Client: The target is the cyanobacterial ATP-dependent Clp protease adapter protein ClpS: MSVETLEKRSVVRKPAPRYRVLLHNDDFNTMEYVVQVLIQTVAGMTQPQAVSIMMEAHTNGMALVITCAQEHAEFYCETLKNHGLSSTIEPDE

The starting binder is a 121-residue nanobody: QVQLVETGGGSVQAGDSLTLSCAASERISSFERLGWYRQVPGKEREPVAALNVGPGVTNYADSVEGRFTISRDNAKNTMYLRMSSLKPEDTAVYYCAAARGPSGRPTYDYWGQGTQVTVSS

Backbone model:
Amino acid sequence: MSVETLEKRSVVRKPAPRYRVLLHNDDFNTMEYVVQVLIQTVAGMTQPQAVSIMMEAHTNGMALVITCAQEHAEFYCETLKNHGLSSTIEPDE
Amino acid sequence: QVQLVETGGGSVQAGDSLTLSCAASERISSFERLGWYRQVPGKEREPVAALNVGPGVTNYADSVEGRFTISRDNAKNTMYLRMSSLKPEDTAVYYCAAARGPSGRPTYDYWGQGTQVTVSS
């Protein structure tokens, strides 16, 4: 009698899921300050990108900052919140 | 559904202190950001104070900086606004607000009904 193994063929762990870092409108911080914090916080962020993100958050209430691995997303989100900005993360589908 | 209820409003004299409370129907620690706003009749609602729950970092409107303090007590599911050195221009209806996070597309998802603060000369 052959017993079929229920072990998954791929025991290899999947790559960690990616996360979206979101900036929310906050009503307190100036547009200039928001732009400055984005540039200082997110590696490779340019001024035009930061302005676009800030304007989208202002206009639509929320904007995508970056999509990255969970550990980096948590770091970015925490850093933005440490500077008094409103930020969350969510899984990237 | 999350409910927020403000208490502690009332009439005081200029220079007095007053503490507003906002009780939440869910754990206050589950929110990302807490806030206080105020509104004078005929004017738009304006921001007063905010708190980023994780790091505990606060924001204040310039008009209240140094006089007001936002805080929270997770065990009581309550946030506070301690107001000192009150001025007649602080007269308004005060609202607490909370944002939950990923599902919170607007700045704040939940609002209280408001409590009146009146400061006489």

Where do they meet?

Consultant: The site centres on two stretches of the target, His24 to Asn29 and Lys81 to Thr88. The nanobody meets them with its three binding loops, CDR1 to CDR3, and with framework residues Tyr37 and Pro47. Numbering is sequential along each chain, not by an antibody scheme. All structures and binding changes here are computational predictions, not observations.

Client: The first trial is Pro55Tyr, in CDR2, where the proline rests against target Lys81 and Asn82. Is it an upgrade?

Consultant: No, a large predicted downgrade. The variant has no reliable placement on the target. A bulky tyrosine may not fit there, or the loop may need proline's rigidity.

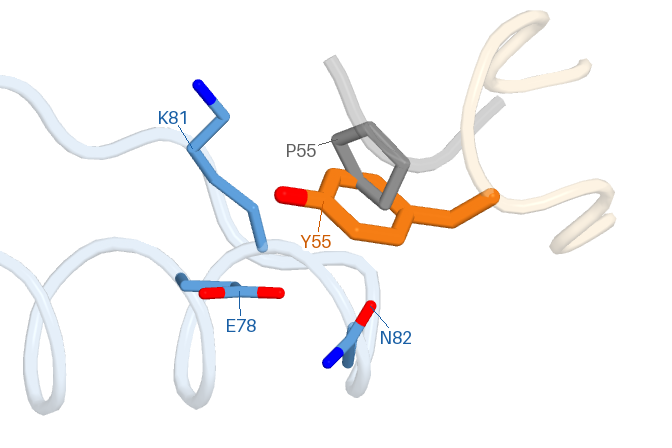
Pro55Tyr beside target Glu78, Lys81 and Asn82, with the old side chain gray, the new one orange and target residues blue. In every panel, a dashed line is a polar contact in that particular model; the text goes by what most predictions agree on, which may be fewer bonds.

Client: Val57, also in CDR2, lies against target Asn82. Does the Val57Trp variant still hold onto the target as well?

Consultant: No, it is predicted to hold on far less well. Its position is too uncertain to assign contacts, but the large indole ring plausibly crowds a spot that suits valine.

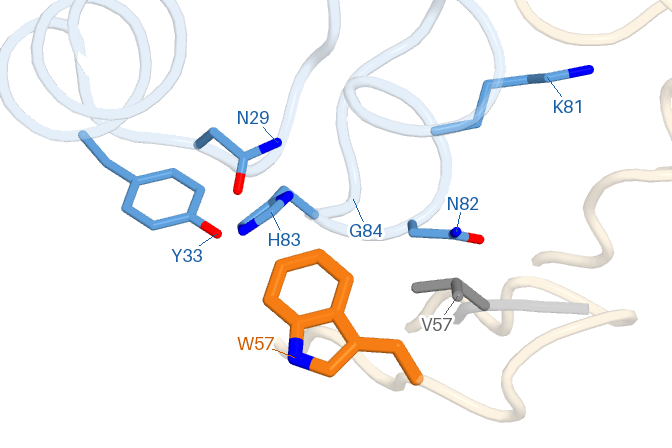
Val57Trp with nearby target residues, including Lys81, Asn82, His83 and Gly84.

Client: Arg33 in CDR1 only grazes target Asp26, Phe28, Gly84, Leu85 and Ser86. Quick question: does Arg33Ala improve binding?

Consultant: No, predicted binding is far worse, and no convincing complex emerges. Those light touches may add up, and arginine's positive charge may complement target Asp26.

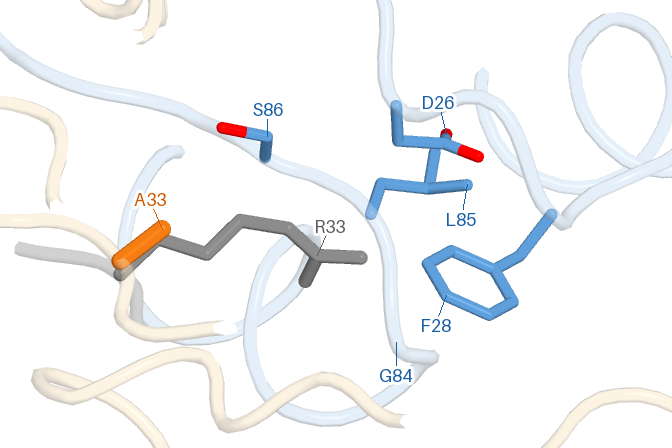
Arg33Ala laid onto the earlier pose, with target Asp26, Phe28, Gly84, Leu85 and Ser86.

Client: Arg105 in CDR3 brushes target Asn60 and Gly61. Is Arg105His predicted to strengthen or weaken binding?

Consultant: Neither; predicted binding stays about the same. Histidine still brushes target Asn60, and this arginine's length and charge seem to contribute little. The mutation is not kept.

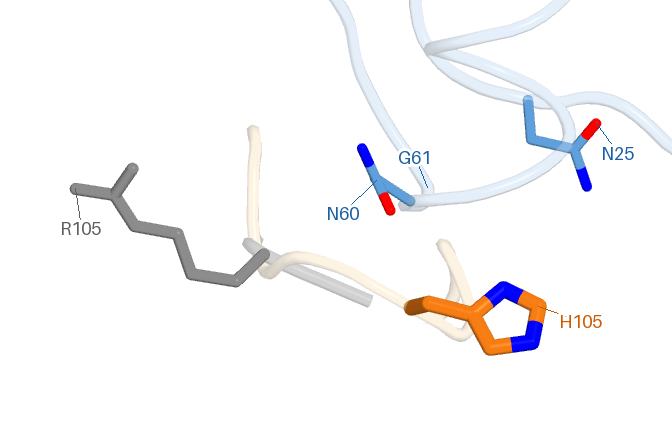
Arg105His near target Asn25, Asn60 and Gly61, with the old binder laid onto the new pose.

Client: Glu32 in CDR1 forms a salt bridge with target Lys81 and leans on target Thr88. For my report, what is the expected effect of Glu32Tyr?

Consultant: It is expected to diminish binding greatly, leaving no dependable bound arrangement. Tyrosine is neutral and bulkier, so loss of the charge pair is a likely cause, perhaps along with crowding.

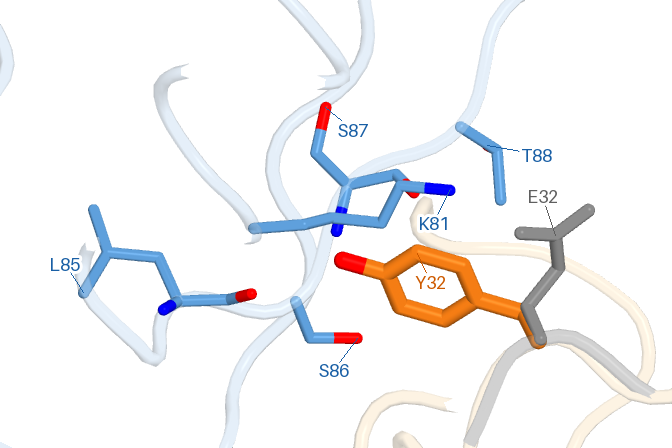
Glu32Tyr laid onto the earlier pose, with target Lys81 and Leu85 through Thr88.

Client: Pro55Gly returns to the CDR2 proline that touches target Lys81 and Asn82. Is binding better afterwards, or not?

Consultant: Not better. It is predicted to be worse, and the variant's placement is uncertain. Since both a large replacement and a tiny one lose, proline's compact ring and backbone restraint probably matter in themselves.

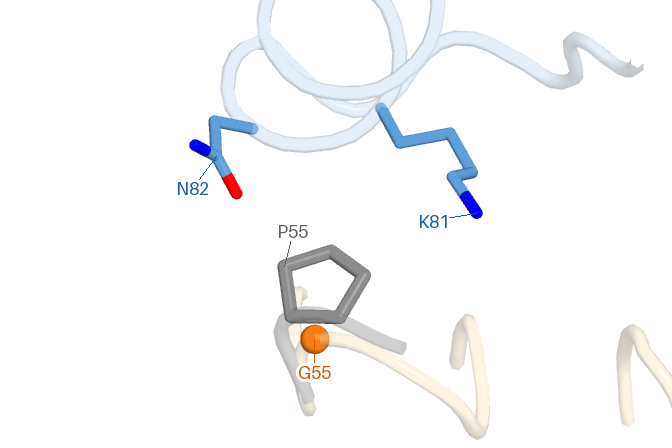
Pro55Gly beside target Lys81 and Asn82.

Client: Gly101 in CDR3 makes only glancing contact with target His24 and Thr88. Is Gly101Leu an upgrade?

Consultant: Yes, a predicted upgrade. Leucine settles against target His24, probably covering ring surface that glycine, with no side chain, leaves exposed. This variant replaces the starting sequence as the working design.

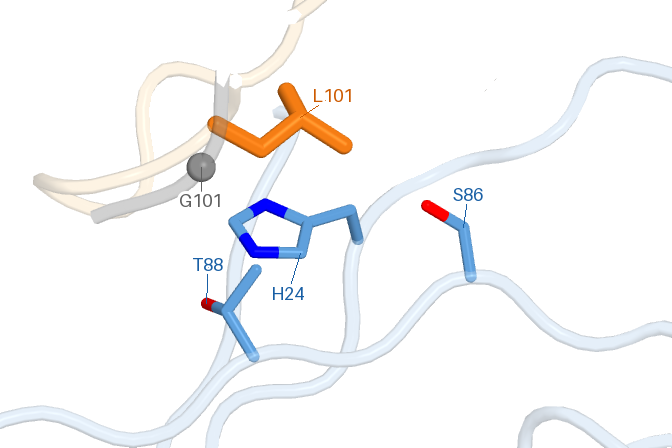
Gly101Leu with target His24, Ser86 and Thr88.

Client: In that working design, binder Glu32 still pairs with target Lys81. Does the Glu32Asp variant hold on as well as before?

Consultant: No, in the model it holds on less well. Aspartate makes no lasting target contact, although binder Arg33 gains a hydrogen bond to target Ser86. The charge is unchanged but the side chain is one carbon shorter. Taken with the tyrosine result, this suggests the position needs both charge and reach.

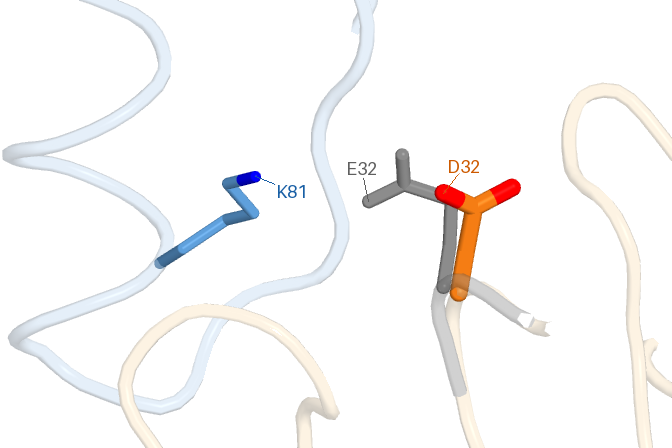
Glu32Asp beside target Lys81.

Client: Ala50 in CDR2 sits against target Phe28. Does Ala50Phe make the nanobody bind better?

Consultant: No, it is predicted to bind far worse, with no trustworthy fit to the target. Aromatic rings can stack well, but there is probably no room here for a second one.

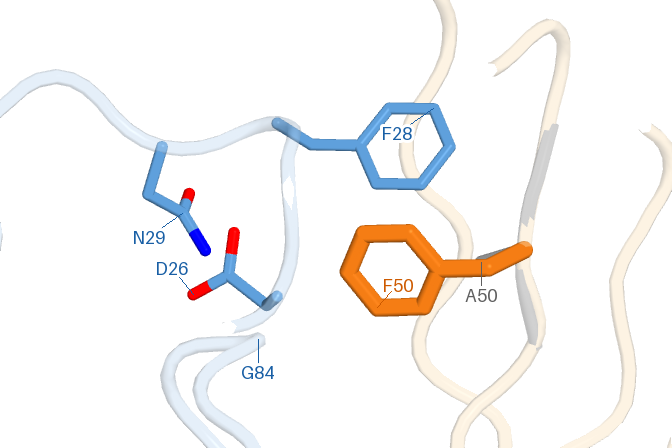
Ala50Phe laid onto the earlier pose, with target Asp26, Phe28, Asn29 and Gly84.

Client: Asn52 in CDR2 hydrogen-bonds to the target backbone at Lys81 and Leu85. Is Asn52Leu predicted to strengthen or weaken binding?

Consultant: It is predicted to weaken it sharply, and the complex is no longer well defined. Leucine is similar in size, but its side chain cannot form hydrogen bonds, so it would likely leave those backbone groups without a partner.

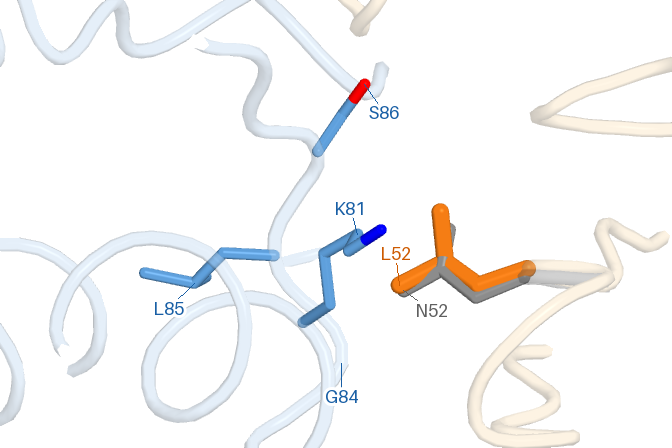
Asn52Leu laid onto the earlier pose, with target Lys81, Gly84, Leu85 and Ser86.

Client: Ala50Val puts a branched side chain at the CDR2 position touching target Phe28. In short, what is its expected effect?

Consultant: It is expected to diminish binding greatly, again without a credible placement. Valine adds only two methyl groups, so this and the phenylalanine result suggest a very tight fit against target Phe28.

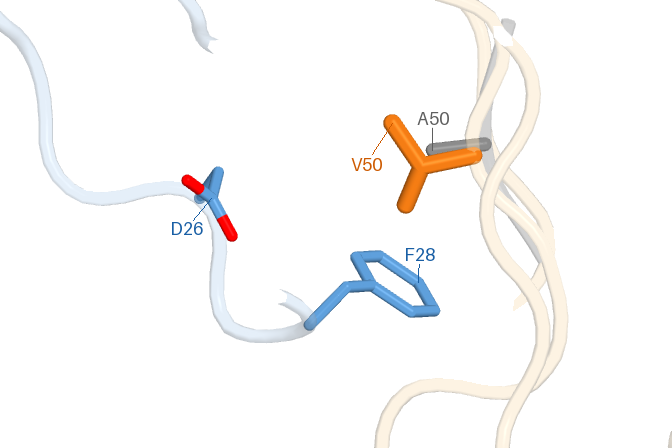
Ala50Val laid onto the earlier pose, with target Asp26 and Phe28.

Client: Pro106 in CDR3 has no consistent contact with the target. Is binding better after Pro106Ser, or not?

Consultant: Better, yes, according to the prediction. Serine has no consistent contact either, so the contacts do not explain the gain. Removing proline's restraint might let the loop settle more favorably. The working design now carries Gly101Leu/Pro106Ser.

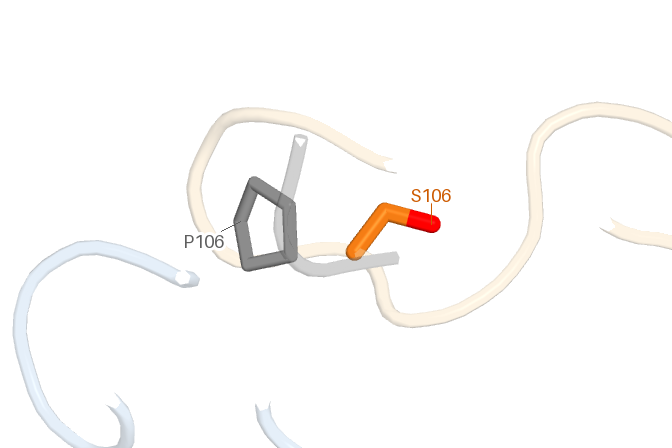
Pro106Ser with the old binder laid onto the new pose and no target residue close enough to draw.

Client: Next door, binder Thr107 now touches target Asp26 and hydrogen-bonds to target Asp27. Is Thr107Ser an upgrade?

Consultant: No, more of a predicted sidegrade. Serine instead hydrogen-bonds to the backbone of target Asn25, while binder Glu32 loses its touch on target Thr88. Both side chains carry a hydroxyl, and one polar contact seems to stand in for another. The working design keeps threonine.

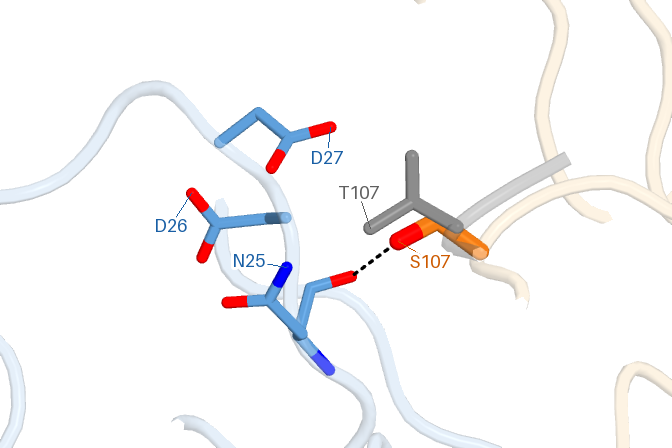
Thr107Ser with target Asn25, Asp26 and Asp27.

Client: Asn59 in CDR2 lies against target Phe28 and hydrogen-bonds to the backbone of target Gly84. Does the Asn59Thr variant hold on as well?

Consultant: No, its predicted hold is far weaker. Threonine still meets target Phe28 but drops the hydrogen bond, probably because its polar group has less reach. Binder Arg33 picks up a bond to the backbone of target Gly84, apparently without compensating, and binder Glu32 comes away from target Thr88.

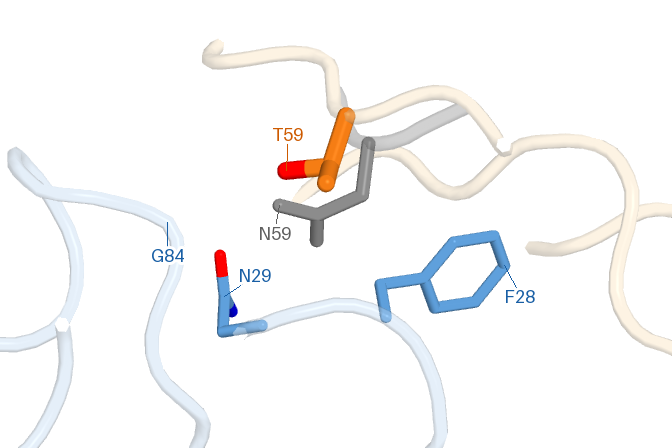
Asn59Thr with target Phe28, Asn29 and Gly84.

Client: Pro102 in CDR3 rests on target His24 in the working design. Does Pro102Ala improve binding?

Consultant: No, modelled binding is worse. Alanine keeps no stable contact with the target. The proline ring likely supplies nonpolar surface for that histidine and may also shape the loop.

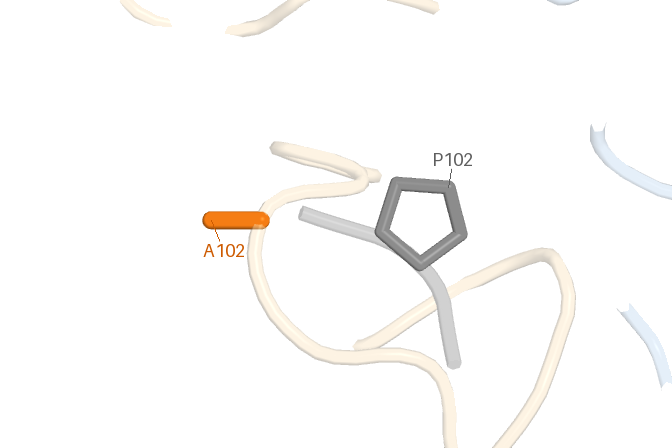
Pro102Ala with the old binder laid onto the new pose and no target residue near enough to show.

Client: Tyr108 in CDR3 just skims target Phe28. Is Tyr108Lys predicted to strengthen or weaken binding?

Consultant: It is predicted to weaken it greatly. Lysine makes no lasting target contact, and the losses spread: binder Glu32 parts from target Lys81 and Thr88, and binder Asn59 loses its bond to target Gly84. The tyrosine may therefore support the shape or orientation of the whole binding face.

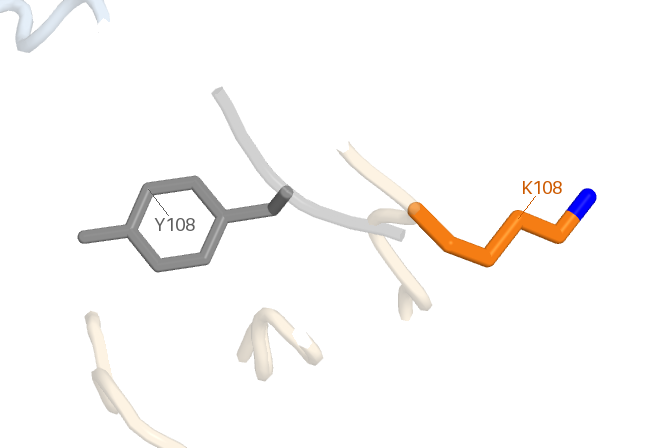
Tyr108Lys with the old binder laid onto the new pose and no target residue within drawing range.

Client: Arg33Ser changes the CDR1 arginine that lightly touches target Asp26, Phe28, Gly84 and Ser86. What effect on binding should my report expect?

Consultant: A large predicted drop, with no clear bound position. A small polar residue fails here as alanine does, which suggests that arginine's length, its charge or both are needed.

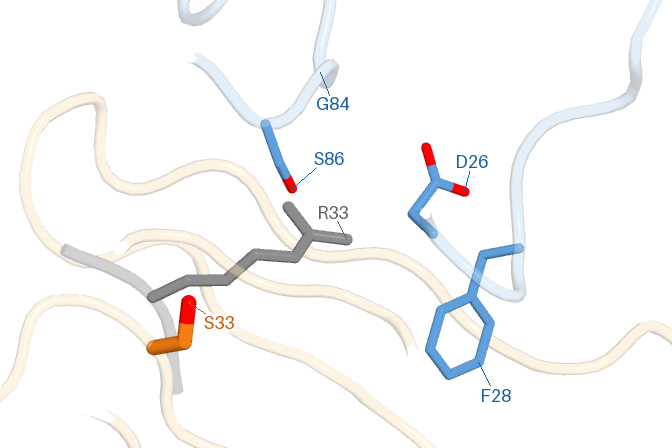
Arg33Ser with target Asp26, Phe28, Gly84 and Ser86.

Client: Which design comes out best overall?

Consultant: The Gly101Leu/Pro106Ser design. It is predicted to bind far better than the start, with moderate confidence in the modelled interface. Its sequence is: QVQLVETGGGSVQAGDSLTLSCAASERISSFERLGWYRQVPGKEREPVAALNVGPGVTNYADSVEGRFTISRDNAKNTMYLRMSSLKPEDTAVYYCAAARLPSGRSTYDYWGQGTQVTVSS

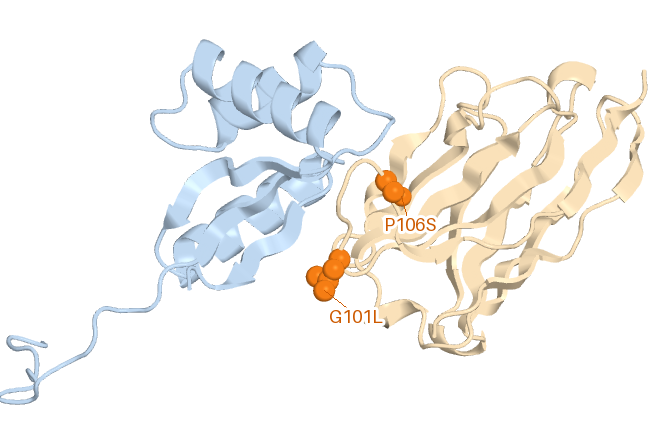
The whole final complex, with the target pale blue, the binder pale orange and the Gly101Leu/Pro106Ser side chains as orange spheres.

Client: What does this target want from a binder?

Consultant: The predictions favor precisely placed polar groups along the target stretch that begins at Lys81. Binder Glu32 offers an acid long enough to reach that lysine, while binder Asn52 and Asn59 offer amides that bond to the target backbone. Compact binder residues, Pro55 and Val57, suit target Lys81 and Asn82.

Against target Phe28, they favor a side chain as small as alanine at binder position 50. Framework Pro47 also meets that ring, and framework Tyr37 bonds to target Asp27, though no trial tests either. At target His24, they favor nonpolar contact from binder Leu101 and Pro102. Elsewhere in CDR3, serine is preferred to proline at 106, threonine or serine serves at 107, and 105 tolerates histidine.

The predictions argue against adding bulk at binder positions 50, 55 and 57, removing the prolines at 55 and 102, or shortening or stripping the polar groups at 32, 52 and 59. They also favor keeping binder Arg33 and Tyr108, which appear to matter far more than their faint contacts suggest.